Biochemist: At the heart of this site is an isoleucine on a target helix, ringed by hydrophobic binder side chains. The target is the BTB domain of putative BTB/POZ domain-containing protein L35 from Acanthamoeba polyphaga mimivirus.

Its sequence: TDLKLTLVDDYQQSITINVHKIILYIKCTFFEKLLLFNDGNITEKTINVPNVYVCRDIIESFYLVDNKSEVD

The starting 92-residue minibinder: SEEEEAELVSPETKQELIDILSNILEKAKGKKQPYISKKNILRIKRIMKKHNVKEAVLYSIMDKLEEKYKDMSKLVKPLKKQLLLIYEMFNN

A model of the two together, with the target as the first chain:
């Protein structure tokens, strides 16, 4: 992994997950823009989300095989 | 364009999403926040992708849920934010 992502929500919950920038970049335009804005050299980032566990589960789903998108 | 998007999504598809979200709200009664399970995140994603469900349809669905669950606005508003998060992260 090359990014330490800290999620914070409206309920003052916080979790940190270790992820791969390339996976986020390929799978999600929100993260694509986030990484470009922050110059792709960052190793840590904190974002505010509606719920940390929902967001974590969404991000984990980016690593699942589907019909279209997998890291080559 | 919102009217065209609504025409492309069948009443059955809208009802399927309403049923999922209603169940989440019913299970959240008495709690501080709704919880969308991993299973339901994937179900919602699949429905939105299979039927090309756009953001306007989601607002229409949430408007209906806000009316049906008027006495649970503290749970409906966070649910709407979570639903839109799912949409944003999978549909761009």
């Amino acid at each position: 992994t090359d990014l330490k992502l800290t999620l914070v929500d409206d309920y003052q919950q916080s979790i940190t997950i270790n992820v791969h920038k390339i996976i986020l970049y390929i799978k999600c335009t929100f993260f694509e823009k986030l990484l470009l804005f922050n110059d792709g050299n960052i190793t840590e980032k904190t974002i505010n989300v509606p719920n940390v566990y929902v967001c974590r589960d969404i991000i984990e789903s980016f690593y699942l095989v589907d019909n279209k998108s997998e890291v080559d | 364009s919102e009217e065209e998007e609504a025409e492309l999504v069948s009443p059955e598809t809208k009802q399927e999403l309403i049923d999922i979200l209603s169940n989440i709200l019913e299970k959240a009664k008495g709690k501080k926040q709704p919880y969308i399970s991993k299973k339901n995140i994937l179900r919602i994603k699949r429905i939105m992708k299979k039927h090309n469900v756009k953001e306007a349809v989601l607002y229409s669905i949430m408007d209906k849920l806000e009316e049906k669950y008027k006495d649970m606005s503290k749970l409906v508003k966070p649910l709407k934010k979570q639903l839109l998060l799912i949409y944003e992260m999978f549909n761009n």

How do they meet?

Structural biologist: Every structure and binding effect here is computed, not measured. That isoleucine is target I58. Binder helix 5 lays L85, I86, M89 and F90 over it and the surrounding hydrophobic patch, joined by I41 from helix 3. Binder K38 and K81 form salt bridges with target E60 and D10, respectively.

Biochemist: Let's compare each mutant with the parent, meaning the best binder so far. Is Q82G good or bad for binding?

Structural biologist: Very bad, by prediction. Binder Q82, in helix 5, rests against target N51 and V54, and the mutant has no reliable bound position. Glycine removes that side chain and tends to loosen helices, either of which could matter.

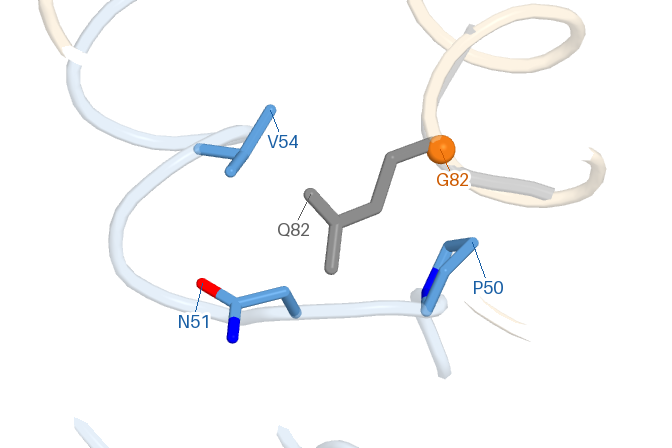
Q82G overlaid on the parent's pose near target P50, N51 and V54, with the old side chain gray, the new residue orange and target residues blue. Each close-up shows one of several predicted models, with close polar atoms joined by dashes; the text counts only contacts that most of the models share.

Biochemist: How does I41L affect the bound state?

Structural biologist: It is predicted to destabilise it. Isoleucine touches target V54 and I58; leucine keeps I58 but trades V54 for the charged D57, while binder I86 loses its packing against I58. Moving the side chain's branch probably spoils the fit.

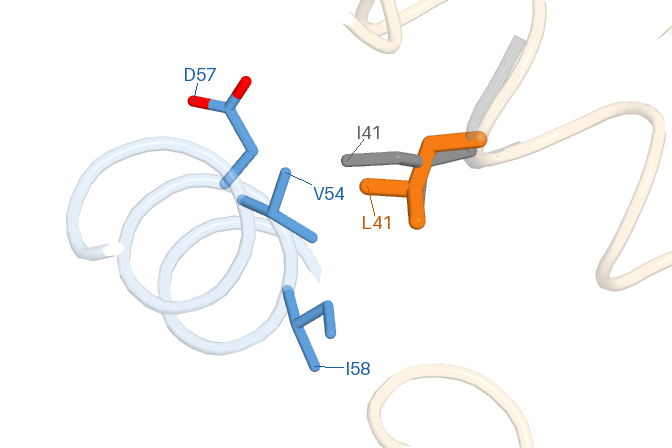
I41L beside target V54, D57 and I58.

Biochemist: What does P78W do to affinity?

Structural biologist: It lowers predicted affinity sharply. Binder P78, in helix 5, only grazes target Y11, and with tryptophan no convincing complex emerges. There may be no room for so large a ring.

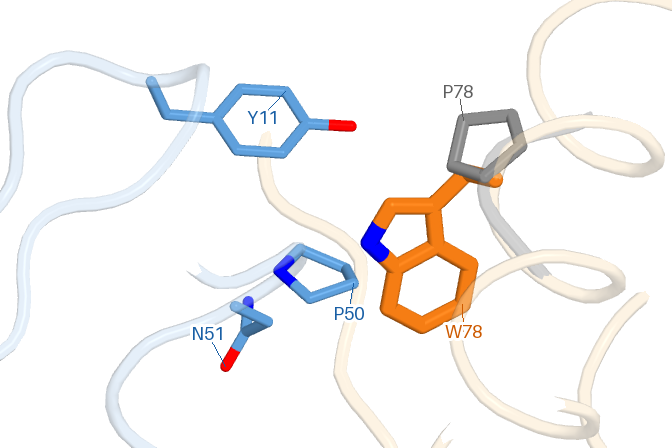
P78W overlaid on the parent's pose near target Y11, P50 and N51.

Biochemist: Would you rate L42T positive, negative or null for affinity?

Structural biologist: Null is the prediction, so the parent stays. Binder L42, in helix 3, brushes target S61, and threonine makes no lasting contact. Binder I86 and M89 also lose their packing against target I58 and C55, respectively, at no evident cost.

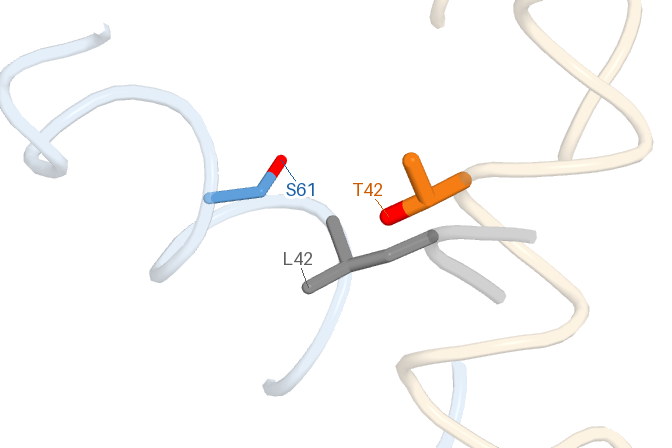
L42T beside target S61.

Biochemist: I need a binder at least as good as the parent. Does Y35R clear that bar?

Structural biologist: Yes, it is predicted to surpass it, and becomes the parent. The tyrosine, in a binder loop, hardly reaches target D57. Arginine forms a salt bridge with D57 and lies against target Y53. Those gains apparently outweigh having the target's positive R56 nearby.

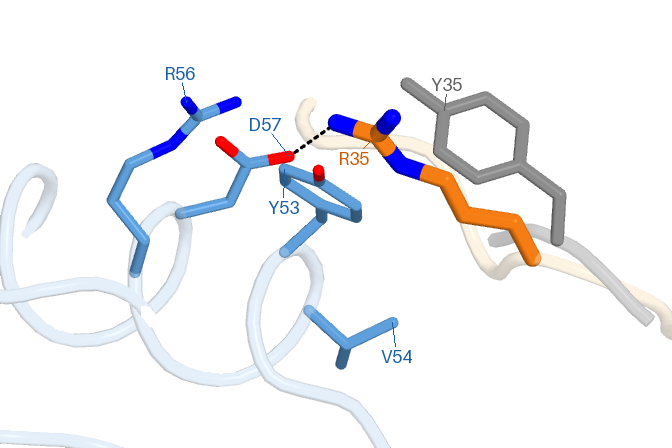
Y35R among target Y53, V54, R56 and D57.

Biochemist: Will K81Y let the binder engage more strongly?

Structural biologist: No, far less strongly in the modelling. Binder K81, in helix 5, pairs with target D10 and leans on P50, whereas the mutant cannot be placed with confidence. Tyrosine lacks the positive charge and adds a rigid ring, and either may be responsible.

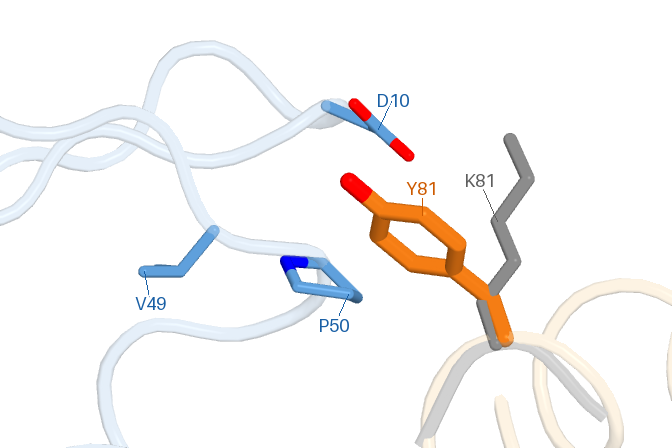
K81Y overlaid on the parent's pose near target D10, V49 and P50.

Biochemist: Good or bad for binding: L85F?

Structural biologist: Good, as computed, and it is carried forward with Y35R. Phenylalanine keeps leucine's contacts with target P50, C55 and I58 and extends to V49. The larger ring seems to fill hydrophobic space that leucine leaves open.

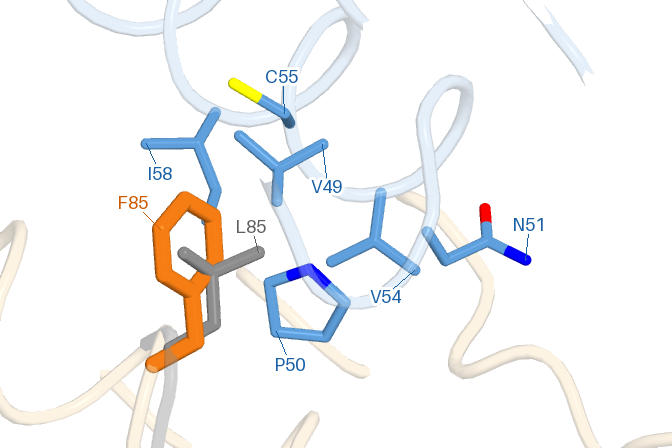
L85F with target V49, P50, C55 and I58 among its neighbours.

Biochemist: How would you characterise the impact of K45E on the bound state?

Structural biologist: Its predicted stability is essentially unaltered, and the parent keeps lysine. Binder K45, in helix 3, forms a salt bridge with target D66, while glutamate finds no steady partner. Since even charge reversal is tolerated, that bridge probably contributes little.

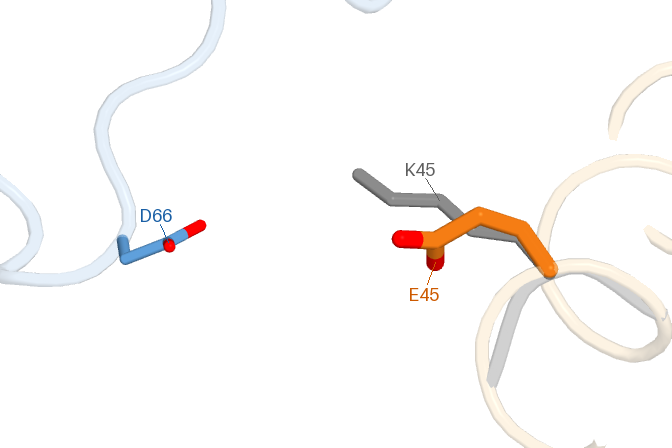
K45E beside target D66.

Biochemist: What does K38L/P78I/Q82A/F90M do to affinity?

Structural biologist: It greatly lowers the expected affinity, leaving no dependable pose. In the parent, K38 meets target D57 and E60, P78 skims Y11, Q82 meets N51 and V54, and F90 covers I58 and F62. Removing a charge and trimming the packing could both hurt, but no single change can be blamed.

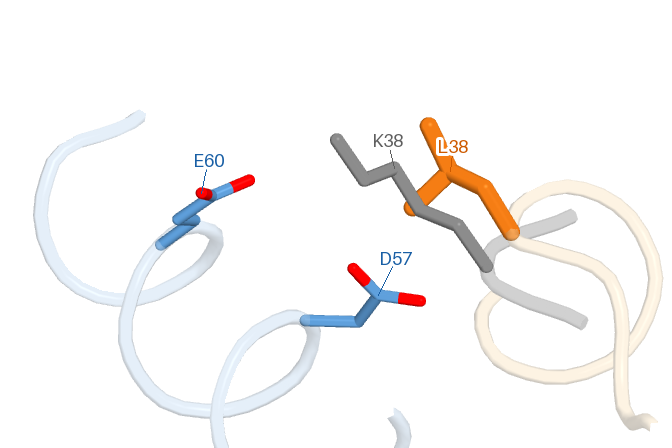
K38L overlaid on the parent's pose near target D57 and E60.

Biochemist: Positive, negative or null for affinity: R35K/K45R/E88R/F90M?

Structural biologist: Negative, according to the prediction. Lysine at binder position 35 loses arginine's contacts with target Y53 and D57 despite keeping the charge. Binder R45 gives up target D66 and just grazes S61, R88 in helix 5 loses a faint touch on F30, and M90 holds I58 but not F62. Elsewhere, binder I86 gains packing against target V54 and I58, while I41 loses I58 and Q82 loses V54. The changes at 35 and 90 are plausible causes, though neither is isolated.

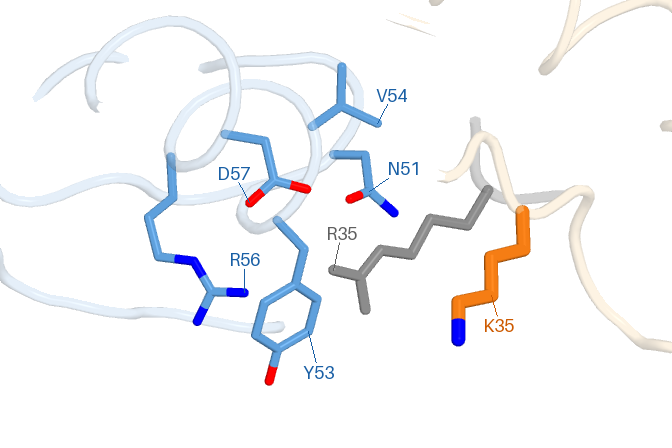
R35K among target N51, Y53, V54, R56 and D57.

Biochemist: Is K38R/K45E/F85I/F90Y at least as good as the parent?

Structural biologist: No, predicted binding falls far short, with no trustworthy pose to inspect. The changes affect the bridges to target E60 and D66 and the binder's rings over I58. K45E alone is tolerated, so suspicion falls on the others or the combination: F85I shrinks a side chain that reaches target V49, and F90Y adds a hydroxyl near hydrophobic surface.

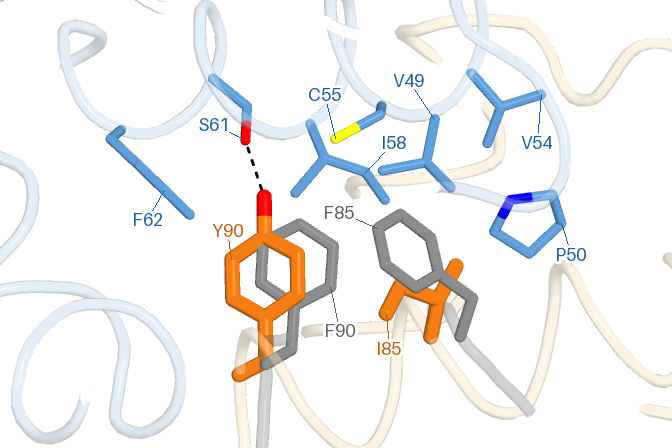
F85I and F90Y with target residues including V49, C55, I58 and F62.

Biochemist: Will K29R make the binder engage more strongly?

Structural biologist: No, about as strongly by prediction, and it is not kept. Neither lysine nor arginine at this binder loop position makes sustained contact with the target.

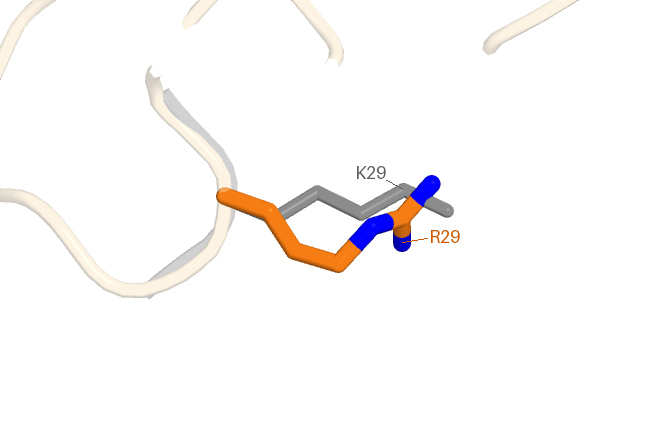
K29R, with no target residue close enough to be drawn.

Biochemist: Is P34I/M48I/S60Y/L75K good or bad for binding?

Structural biologist: Good in the modelling, and this mutant becomes the parent. In the binder loop, P34 lightly touches target N51, and isoleucine brushes Y11 as well. Binder positions 48, 60 and 75, in helices 3, 4 and 5, have no steady target contact before or after. Binder R35 gains packing against target N51 and V54 but loses its D57 salt bridge. Binder Q33 loses its hydrogen bond to target N51, while N92 gains one to the backbone of target K27. The loop may settle more snugly, but these exchanges don't clearly explain the gain or single out a change.

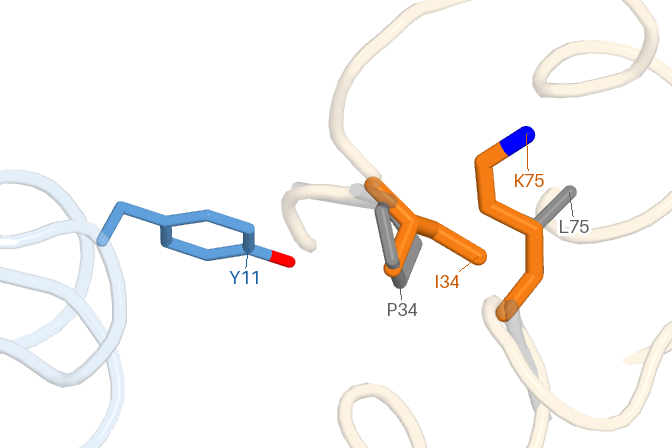
P34I and L75K, shown with target Y11.

Biochemist: What is the impact of I34M/Q82Y/F85Y/N92H on the bound state?

Structural biologist: It is predicted to be severely destabilised, and the mutant's placement is uncertain. In the parent, I34 skims target Y11 and N51, Q82 lies against N51 and V54, F85 occupies the hydrophobic patch, and the terminal N92 hydrogen-bonds to K27 and T29. Crowding at 82, a buried hydroxyl at 85 or lost hydrogen bonds could each contribute.

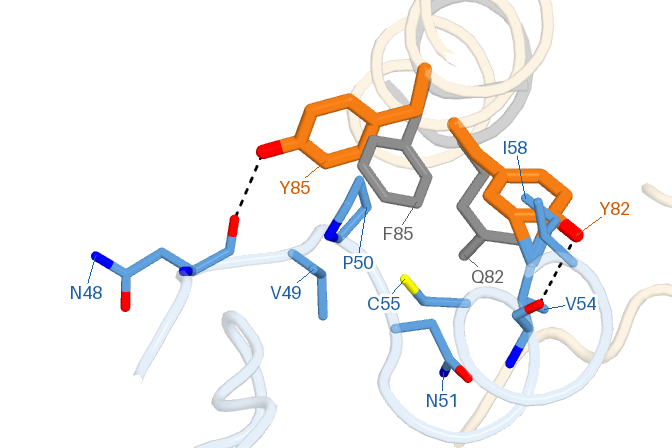
F85Y and Q82Y with target residues including V49, P50, N51, V54 and I58.

Biochemist: What happens to affinity with Q33V/K38I/F85K/N92Q?

Structural biologist: Computed affinity drops steeply, and no clear binding mode remains. F85K puts a charge where the parent meets target V49, P50, C55 and I58, and K38I removes the partner of target E60. Both look costly, but Q33's packing against target Y11 and N92's hydrogen bonds are also at stake.

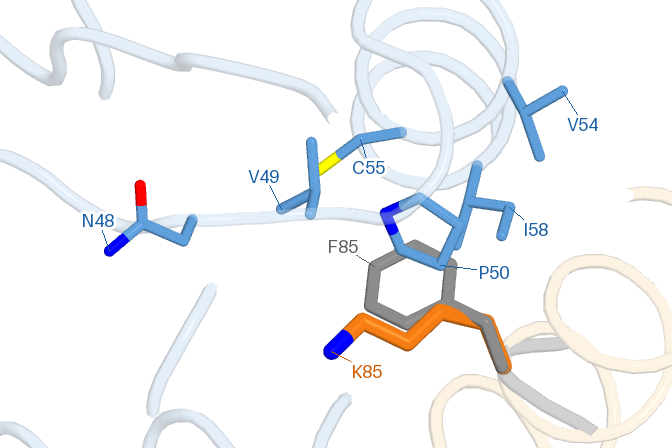
F85K overlaid on the parent's pose near target residues including V49, P50, C55 and I58.

Biochemist: How do you rate R35T/Q82Y/I86Y/N92M for affinity?

Structural biologist: Strongly negative, as predicted, and the binder shifts position. Binder Y82 exchanges target N51 and V54 for P50 and a hydrogen bond to D10. Y86 spreads over target P50, V54, C55 and I58, where isoleucine makes only glancing contact, and binder N91 gains a hydrogen bond to target T29. But binder T35 and M92 disengage, K38 loses its bridge to target E60, I41 loses V54, and K81 loses P50. The tyrosines may lever the binder out of place, so that new contacts cost established ones.

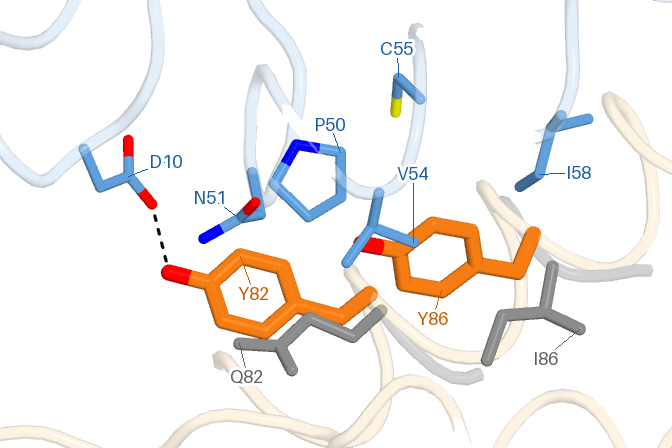
Q82Y and I86Y, with the parent overlaid on the new pose, near target residues including D10, P50, V54 and I58.

Biochemist: Does I41W at least match the parent?

Structural biologist: No, its predicted binding is far weaker. Tryptophan keeps target I58 but leaves V54 for D57 and S61. Binder K38 loses its bridge to target E60, and N92 loses its hydrogen bonds to the backbone of target K27 and T29. Leucine also abandons V54, so isoleucine's shape seems to matter, and the extra bulk may disturb the wider interface.

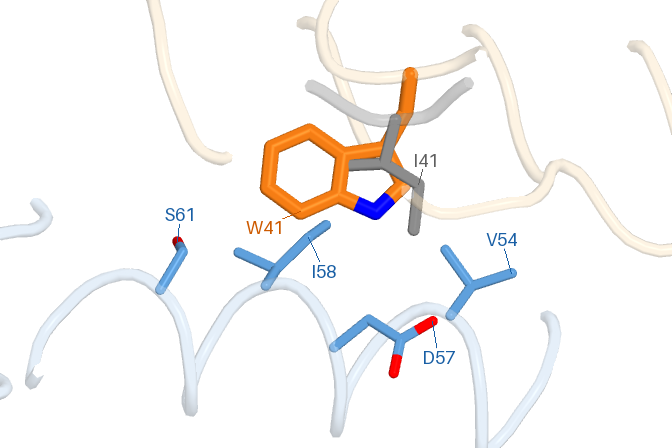
I41W beside target V54, D57, I58 and S61.

Biochemist: Which design comes out best overall?

Structural biologist: The one carrying P34I/Y35R/M48I/S60Y/L75K/L85F. Its predicted binding is far better than the starting design's, and its interface is modelled with confidence.

Its sequence: SEEEEAELVSPETKQELIDILSNILEKAKGKKQIRISKKNILRIKRIIKKHNVKEAVLYYIMDKLEEKYKDMSKKVKPLKKQLLFIYEMFNN

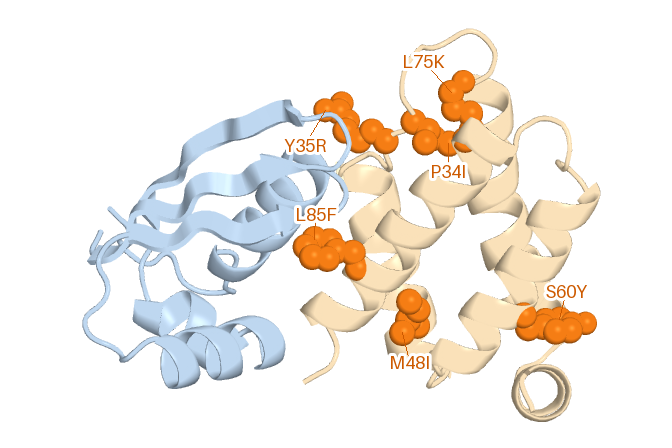
The whole final complex, with the target pale blue, the binder pale orange and side chains that differ from the start as orange spheres.

Biochemist: So what does this target want from a binder?

Structural biologist: The predictions favor a closely fitted hydrophobic centre around target I58. On the binder, that means phenylalanine at 85, reaching target V49, and isoleucine rather than leucine or tryptophan at 41. Binder M89 extends the cover to target C28, F30 and F31, and F90 to F62, though neither is varied alone.

Around that centre, they favor lysine at binder position 81 facing target D10, glutamine at 82 against N51 and V54, and arginine at 35 along Y53, where packing may matter more than a salt bridge. The best design also keeps binder Q33 on target Y11, K38 paired with E60, and N92 hydrogen-bonded to K27 and T29, although these are only altered in combinations.

They disfavor glycine at binder position 82, tryptophan at 78 and tyrosine at 81. Less certainly, since the changes come in groups, they argue against charge or a hydroxyl at 85 and bulky rings at 82 and 86. Binder positions 29, 42 and 45 appear to leave more freedom.